Fitting an antibody to a helical site on an HPt domain

A surface that mixes oily side chains with charged ones asks a binder to cover the former without stranding the latter away from water or a polar partner. This largely helical site, on an HPt domain-containing protein from the Terrabacteria group, posed that problem to an antibody Fv. All structures and binding effects described here were computed, not measured.

Target sequence: MNLKECYKKLGGDYDEVLTRLYSEDMIRRFLIKFLNDGTYKLLLEKLEAQDYQEAFRAAHTLKGICDNLGLSNLRKSSSMLTEALRPGDPSEDLVVLRNQVCIDYEQAVAAIQALG

Starting design: VH: EVQLVQSGAEVKKPGASVKVSCKASGYTGTAYQEHWVRQAPGQGLEWIGYIPDSPGEPTYRRKFQGRVTMTADTSTSTVYMELSSLRSEDTAVYYCARSFALLPIFLYWGQGTLVTVSS VL: DVQVTQSPSSLSASVGDRVTITCRSSQSLLDSNGSDVLSWYLHKPGKAPQLLIYEASARFSGVPDRFSGSGSGTDFTLTISSLQPEDFATYYCQQYLSGPVTFGQGTKVEIK

The two are predicted to dock like this:
């Protein structure tokens, strides 16, 4: 699977990401680092521990990573979770939002792992 | 095009503080890490620390711990670096630089701010 | 903290010469992804530093082919295959494995 096909599965705009990240080599290196980045695991751990301040920080970081890499499906779900965790505005069902992040994360990992 | 524009040169006395600003323009809405690097006359590049895109905590090189404070104003896309208890050896050009969160390579640099500490 | 040390501290060369700068790390820079997390920068007086090479050997967009990076683990090399007048600058390696980012001391390249 090439990068264009990968970005269709990620919901992102390949041409926009190529402009932002300069080359396919750089894009591929960032995607590999995403696979081993601990932010997703940290988010889940902090949510489980009900440490919502640290969960908010992890969710915000995950959203930013997705923004940089054009992981647009995961960016959207992580953004919704970030807003639900923001201090002074916790009005959403965190379980539903967390589950959507997990779905989008698993799909993103599968797409990136399928790169040739 | 992403641009980093820093505040102008400063002249300070020993013991004073300086606060340098770095305003980003061009592209927004991504998680960047804002790094500060300085170069004293005749010396190499020295990393001071970074501040992640809010809400994260800054990380400072041990040498500067207790004297440096980095803050961000996301509404204006501006990061500040404040260095206190200035000494003559703090005379340097101070650069802000920006990296993406996953790869701390400095893709964008400010023009530099000369800080001169003299009596 | 991870330390990186450059050699030589300065050199003089003629236009067209092959120039080699080394960077040695106090510990392996190979990360869990299999990447050597070392970058090379060019810095001219009065200008901001410019990225040349990232992850030991990847040439940044727009950087001329005469610049190449090599090495792995603890020993790294920046090579300029045919030195040009605009290559007069100070060159820095930078590690980004973990903890504080550190730069090498710099290598000043002077054109004869």
């Amino acid at each position: 699977m090439n990068l264009k096909e990968c970005y269709k599965k990620l919901g992102g705009d390949y041409d926009e990401v190529l402009t932002r990240l300069y080359s396919e080599d750089m894009i591929r290196r960032f995607l590999i680092k995403f696979l081993n980045d601990g932010t997703y695991k940290l988010l889940l751990e902090k949510l489980e521990a009900q440490d919502y301040q640290e969960a908010f920080r992890a969710a915000h970081t995950l959203k930013g990573i997705c923004d940089n890499l054009g992981l647009s499906n995961l960016r959207k779900s992580s953004s919704m979770l970030t807003e639900a965790l923001r201090p002074g505005d916790p009005s959403e069902d965190l379980v539903v939002l967390r589950n959507q992040v997990c779905i989008d994360y698993e799909q993103a990992v599968a797409a990136i792992q399928a790169l040739g | 095009e992403v641009q980093l524009v820093q505040s102008g040169a400063e002249v300070k006395k020993p013991g004073a503080s300086v606060k340098v600003s770095c305003k980003a323009s061009g592209y927004t809405g991504t998680a960047y890490q804002e790094h500060w690097v300085r170069q004293a006359p005749g010396q190499g590049l020295e990393w001071i620390g970074y501040i992640p895109d809010s809400p994260g905590e800054p990380t400072y090189r041990r040498k500067f711990q207790g004297r440096v404070t980095m803050t961000a104003d996301t509404s204006t896309s501006t990061v500040y670096m404040e260095l206190s208890s200035l000494r003559s050896e703090d005379t340097a050009v101070y650069y802000c630089a920006r990296s993406f969160a996953l790869l701390p390579i400095f893709l964008y640099w400010g023009q530099g701010t000369l800080v001169t500490v003299s009596s | 903290d991870v330390q990186v040390t450059q050699s030589p501290s300065s050199l003089s060369a003629s236009v067209g010469d092959r120039v080699t700068i080394t960077c040695r790390s106090s510990q392996s820079l190979l990360d869990s992804n299999g990447s050597d997390v070392l970058s090379w920068y060019l810095h001219k007086p009065g200008k901001a530093p410019q990225l040349l090479i990232y992850e030991a050997s990847a040439r940044f967009s727009g950087v001329p082919d005469r610049f190449s990076g090599s090495g792995s683990g603890t020993d790294f090399t920046l090579t300029i295959s045919s030195l040009q007048p605009e290559d007069f600058a100070t060159y820095y390696c930078q590690q980004y494995l973990s903890g504080p980012v550190t730069f090498g001391q710099g290598t000043k390249v002077e054109i004869k």

Binder positions carry H: for the heavy chain or L: for the light chain, and target residues have no prefix. Numbering is sequential along each chain, not by an antibody scheme. Each variant was built from the working design, the best so far, and compared with it.

The first variant changed Y to Q at position L:54, a framework tyrosine that hydrogen-bonded to D25 and lay against M26 and R29. It was predicted to bind far less tightly than the starting design. Glutamine kept only the M26 contact, and contacts elsewhere with R57 and Y22 were lost. It probably could not replace the ring's breadth and reach.

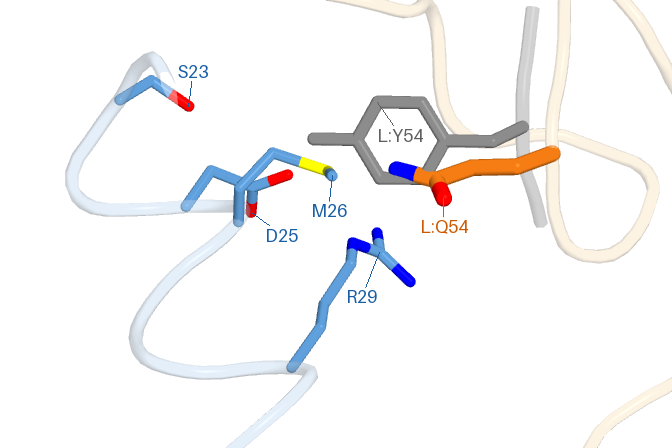
Y to Q at L:54 beside S23, D25, M26 and R29, with the old side chain gray, the new one orange and target residues blue. Here and below, any dashes link polar atoms that lie close in one sampled model; the text follows the consensus of the predictions, so the two can differ.

The next variant paired E to D at position H:57, which had a salt bridge with R57, and N to S at position L:33, which touched I32 and K33 and hydrogen-bonded to N36. The pair raised the binder's predicted binding potency and entered the working design. Aspartate only grazed R57, serine kept the N36 bond, and H:T30 gained a backbone hydrogen bond to N68. Shorter side chains may have let the loops settle, but neither change could be credited alone.

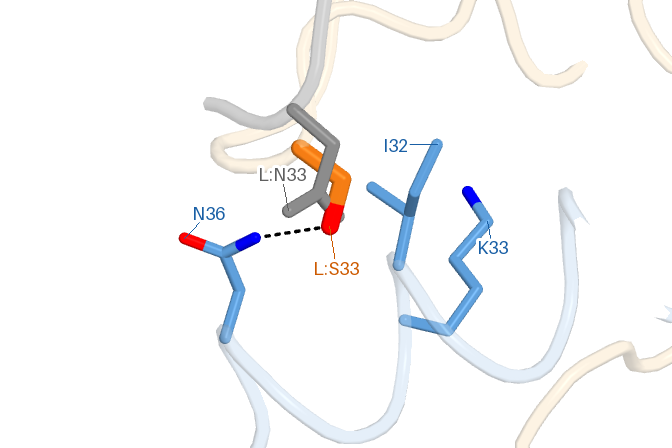
N to S at L:33, with target I32, K33 and N36.

Then came S to Y at position L:32, where serine just brushed N36. The computed hold on the target was weaker. Tyrosine rested against N36, while L:S33 switched its hydrogen bond from N36 to K33, suggesting that the ring disturbed its neighbors.

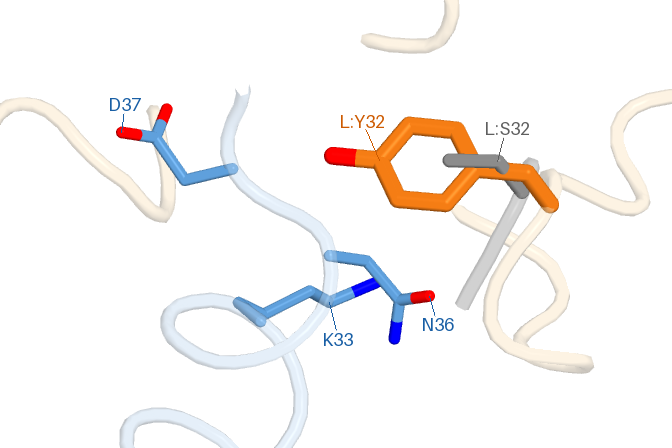
S to Y at L:32, with target K33, N36 and D37.

The same serine near N36 was changed again, S to F at position L:32. Predicted affinity fell. Phenylalanine hardly met N36, and the contacts did not explain the loss, though both results suggested that this position disfavored aromatic bulk.

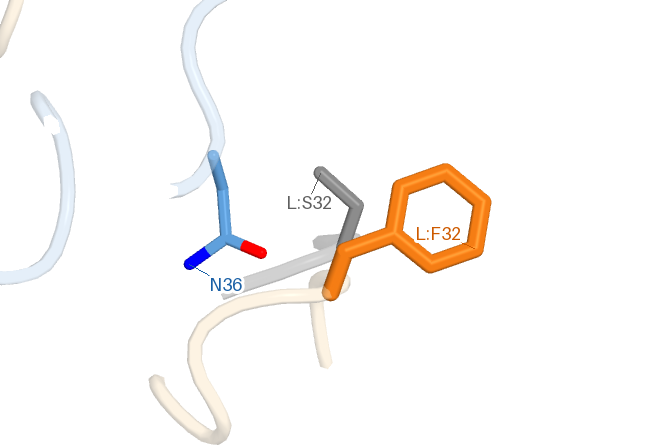
S to F at L:32, with target N36.

Another variant combined T to E at position H:30, D to L at L:31, F to Y at L:60 and S to G at L:61. The old residues supplied, respectively, a backbone hydrogen bond to N68, a salt bridge with K33, packing against Y22 and M26, and contact with Y22. Modeling suggested much looser binding and could not place the binder reliably. Losing the charge beside K33 was one possible cause.

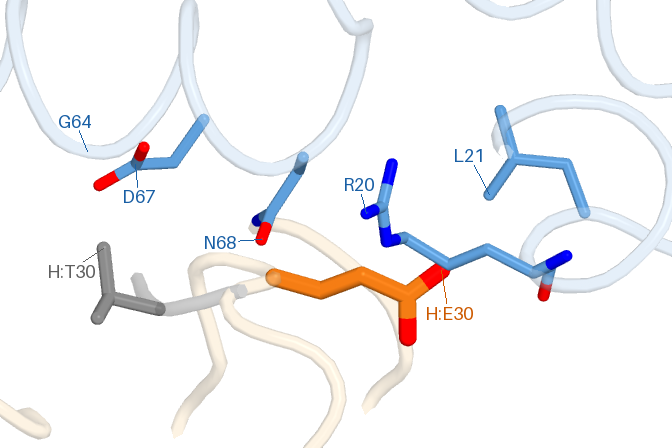
T to E at H:30, laid onto the earlier design's pose, with target R20, L21, G64, D67 and N68.

F to E at position H:100 came with S to M at L:35. The phenylalanine had rested on L21, F30 and N68, while the serine skimmed K33. This variant was expected to bind far less tightly. No dependable complex emerged, but a carboxylate would plausibly be costly to bury against L21 and F30.

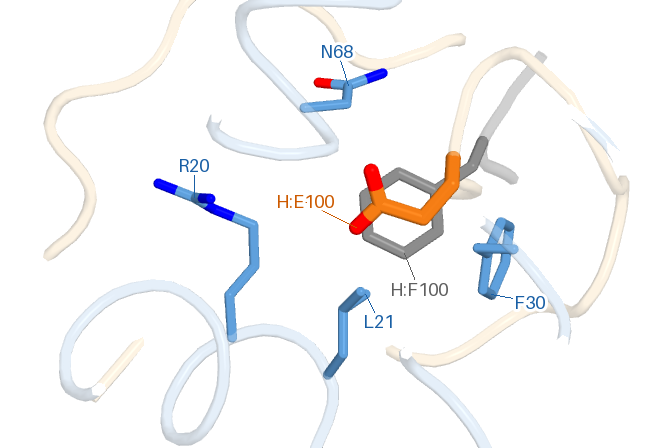
F to E at H:100, with target R20, L21, F30 and N68.

L to M at position H:103 altered a CDR-H3 residue that touched F30. It made the binder more potent in the prediction and joined the working design. Methionine kept F30 and also reached R29 and K33, probably because its longer, flexible chain could lie along their hydrocarbon stems.

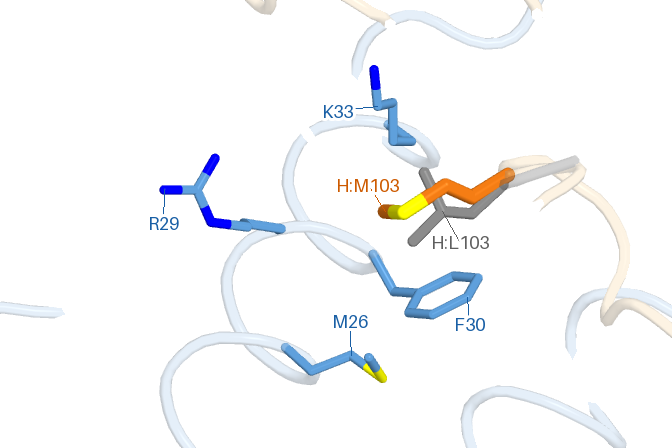
L to M at H:103, with target M26, R29, F30 and K33.

Next came G to S at position H:29, D to N at H:57, F to M at H:100 and Y to A at L:54. In the updated model, H:G29 grazed R20, H:D57 formed a salt bridge with R57, H:F100 covered R20, L21, F30 and N68, and L:Y54 engaged D25, M26 and R29. The predicted hold was much weaker. H:M100 kept the ring's partners and H:S29 brushed D67, but the salt bridge vanished, L:A54 made no lasting contact, and H:M103 shifted from R29 to M26. Losing the tyrosine was a likely contributor, given the first variant.

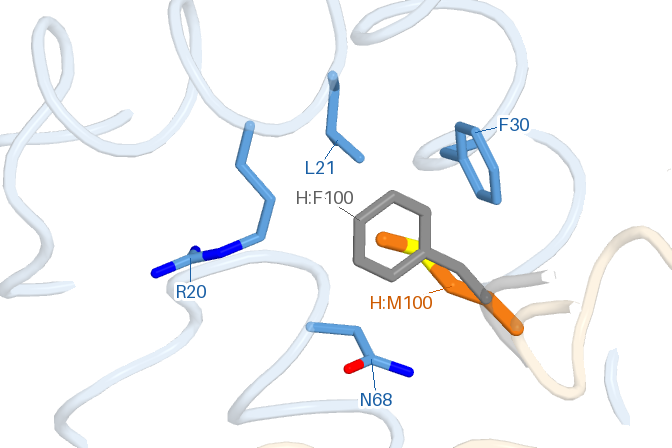
F to M at H:100, with target R20, L21, F30 and N68.

T to D at position H:30 accompanied P to F at H:55. The threonine then hydrogen-bonded to D67, and the proline touched F56 and H60, with a backbone hydrogen bond to R57. Computed affinity held about steady, and the working design stayed. Aspartate scarcely reached D67, while phenylalanine met H60 and R86. New contacts from H:D53 to H60 and H:A101 to I65 may have offset the losses.

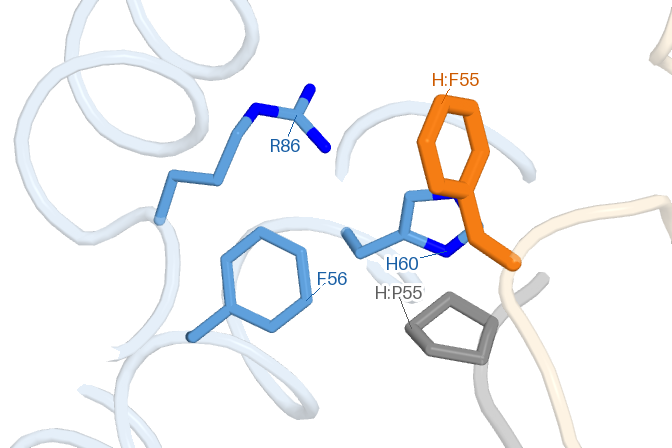
P to F at H:55, with target F56, H60 and R86.

P to F at position H:55 was then made alone, replacing the same proline beside F56, R57 and H60. The modeled complex suggested essentially unchanged binding, and the change was not kept. This time the ring touched only F56, so this CDR-H2 position seemed to accept bulk without rewarding it.

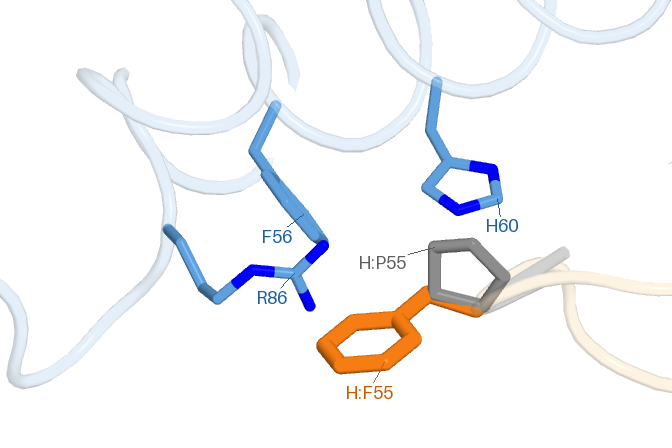
P to F at H:55 alone, with target F56, H60 and R86.

S to E at position H:54, which grazed H60, was paired with Y to F at L:54, the partner of D25, M26 and R29. The variant was predicted to bind less tightly. H:E54 made a backbone hydrogen bond to H60, while L:F54 kept its packing but lost the D25 bond. The missing hydroxyl was a plausible cause, though it was not tested alone.

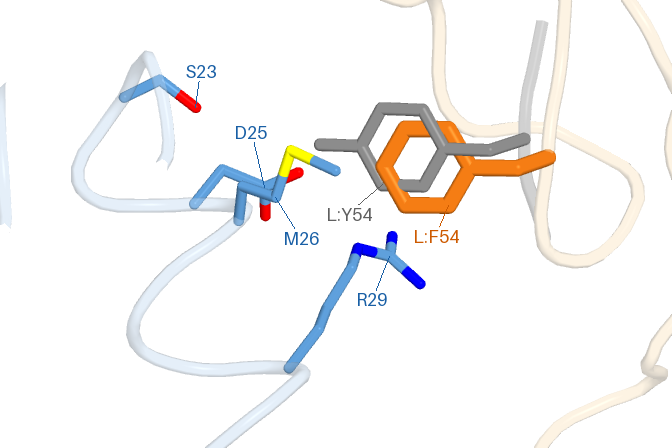
Y to F at L:54, with target S23, D25, M26 and R29.

The following variant joined L to D at position H:102, S to G at L:35, Y to F at L:54 and F to Y at L:60. The leucine had nestled among K33, F34, D37 and I65, the serine brushed K33, and the rings together spanned Y22, D25, M26 and R29. These changes left the binder far less potent in the prediction. Its placement was uncertain, but aspartate probably suited neither oily F34 and I65 nor acidic D37.

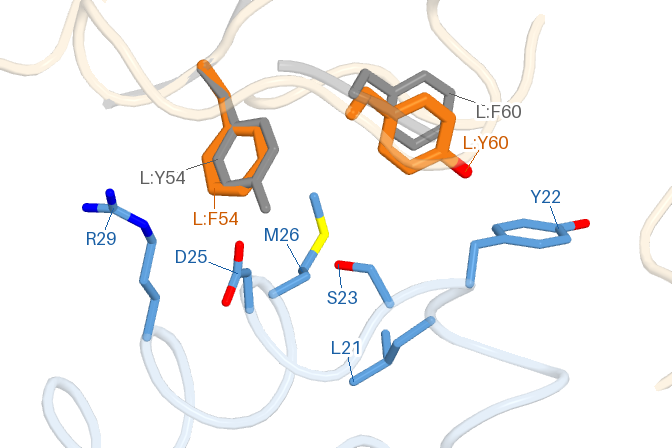
Y to F at L:54 and F to Y at L:60, with target L21, Y22, S23, D25, M26 and R29.

S to R at position H:54, at the edge of H60, came with F to Q at L:60, whose ring covered Y22 and M26. The modeled hold was weaker. Arginine lay against H60 and T61, but glutamine hardly reached the ring's partners, and H:P55 lost its backbone bond to R57. Those losses may have outweighed the new packing.

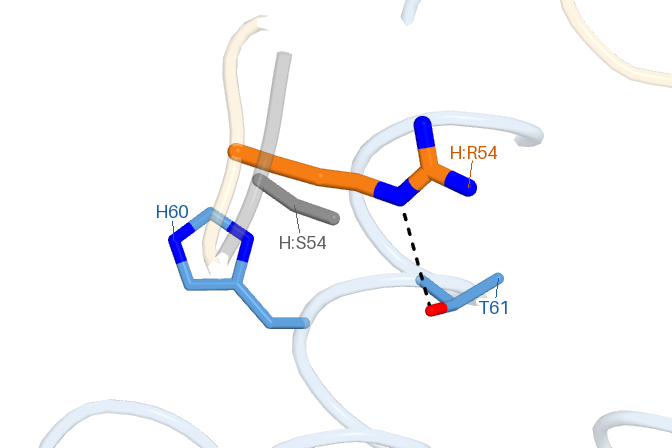
S to R at H:54, with target H60 and T61.

Another variant combined D to E at position H:57, F to Y at H:100, A to L at H:101 and A to G at L:56. Beforehand, H:D57 paired with R57, H:F100 covered R20, L21, F30 and N68, H:A101 had a backbone hydrogen bond to N68, and L:A56 had no stable contact. Predicted affinity rose, and this became the working design. H:L101 kept the backbone bond and added packing against G64 and I65, H:Y100 kept the same partners, and H:T30 gained a hydrogen bond to N68. H:E57 only grazed R57, and L:G56 stayed clear. Leucine may have filled the space beside the target's glycine, but its share was not isolated.

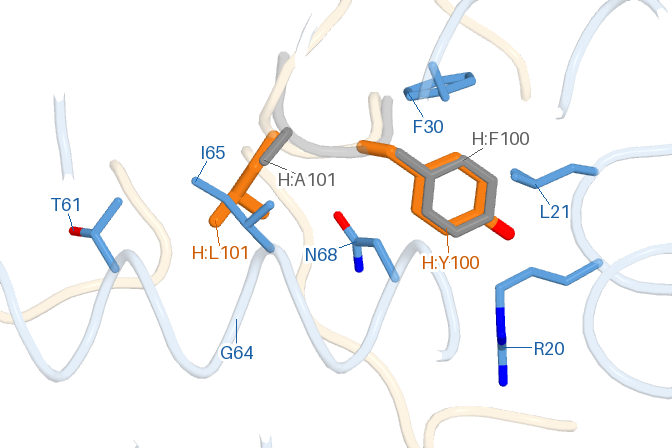
F to Y at H:100 and A to L at H:101, with target R20, L21, F30, T61, G64, I65 and N68.

S to D at position L:57 altered a CDR-L2 residue with no consistent target contact. The modeled complex suggested about the same binding, and the change was left out. Aspartate formed a salt bridge with R29 as L:E55 lost its own, apparently an even trade.

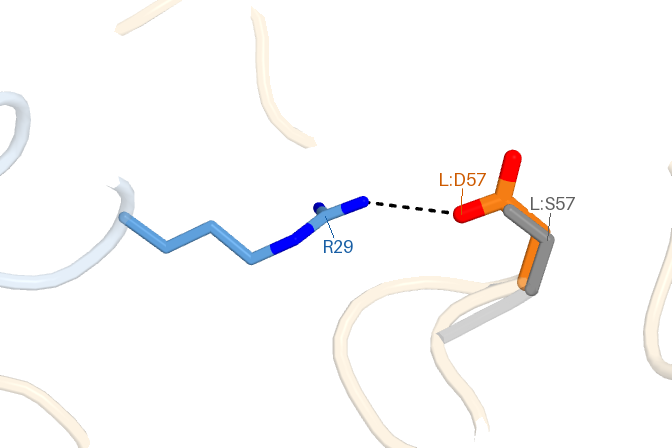
S to D at L:57, with target R29.

D to Y at position L:31, the salt-bridge partner of K33, came with F to M at L:60, which rested on Y22 and M26. The variant was expected to bind less tightly. Methionine kept both contacts, but tyrosine merely skimmed K33, and L:S33 let go of N36. The loss therefore probably arose in CDR-L1.

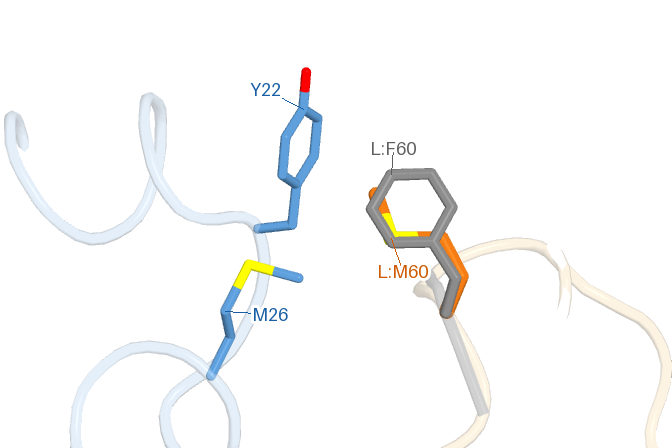
F to M at L:60, with target Y22 and M26.

The best design overall carried F to Y at H:100, A to L at H:101, L to M at H:103, N to S at L:33 and A to G at L:56, with H:57 back at its original glutamate. It was predicted to bind far better than the start, with a confidently modeled interface.

Final design: VH: EVQLVQSGAEVKKPGASVKVSCKASGYTGTAYQEHWVRQAPGQGLEWIGYIPDSPGEPTYRRKFQGRVTMTADTSTSTVYMELSSLRSEDTAVYYCARSYLLMPIFLYWGQGTLVTVSS VL: DVQVTQSPSSLSASVGDRVTITCRSSQSLLDSSGSDVLSWYLHKPGKAPQLLIYEGSARFSGVPDRFSGSGSGTDFTLTISSLQPEDFATYYCQQYLSGPVTFGQGTKVEIK

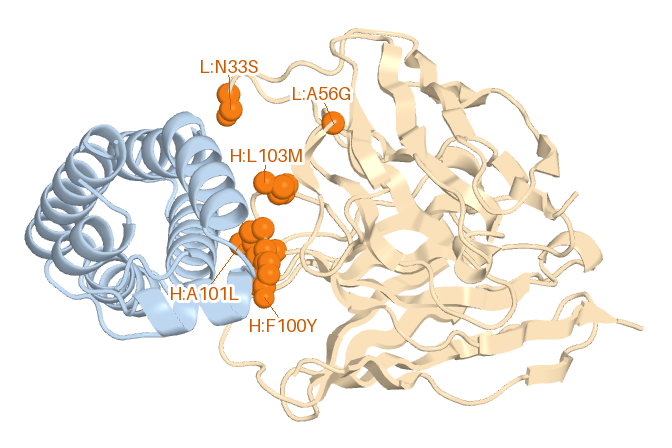
The whole final complex, with the target pale blue, the binder pale orange and side chains that differ from the start as orange spheres.

The predictions favored a hydrophobic CDR-H3: an aromatic ring at H:100 over L21 and F30, leucines at H:101 and H:102 around G64, I65 and F34, and methionine at H:103, the only gain traced to a single change. Around that core, they favored tyrosine at L:54 for both packing and the D25 bond, a nonpolar ring at L:60, acids at L:31 and L:55 facing K33 and R29, and small polar residues at L:33 and H:30 for N36 and N68. Variants fared worse when they put acids into the core, aromatic rings at L:32, or other residues in place of L:Y54 or L:D31. Extra bulk at H:55 and another acid beside R29 brought no predicted gain.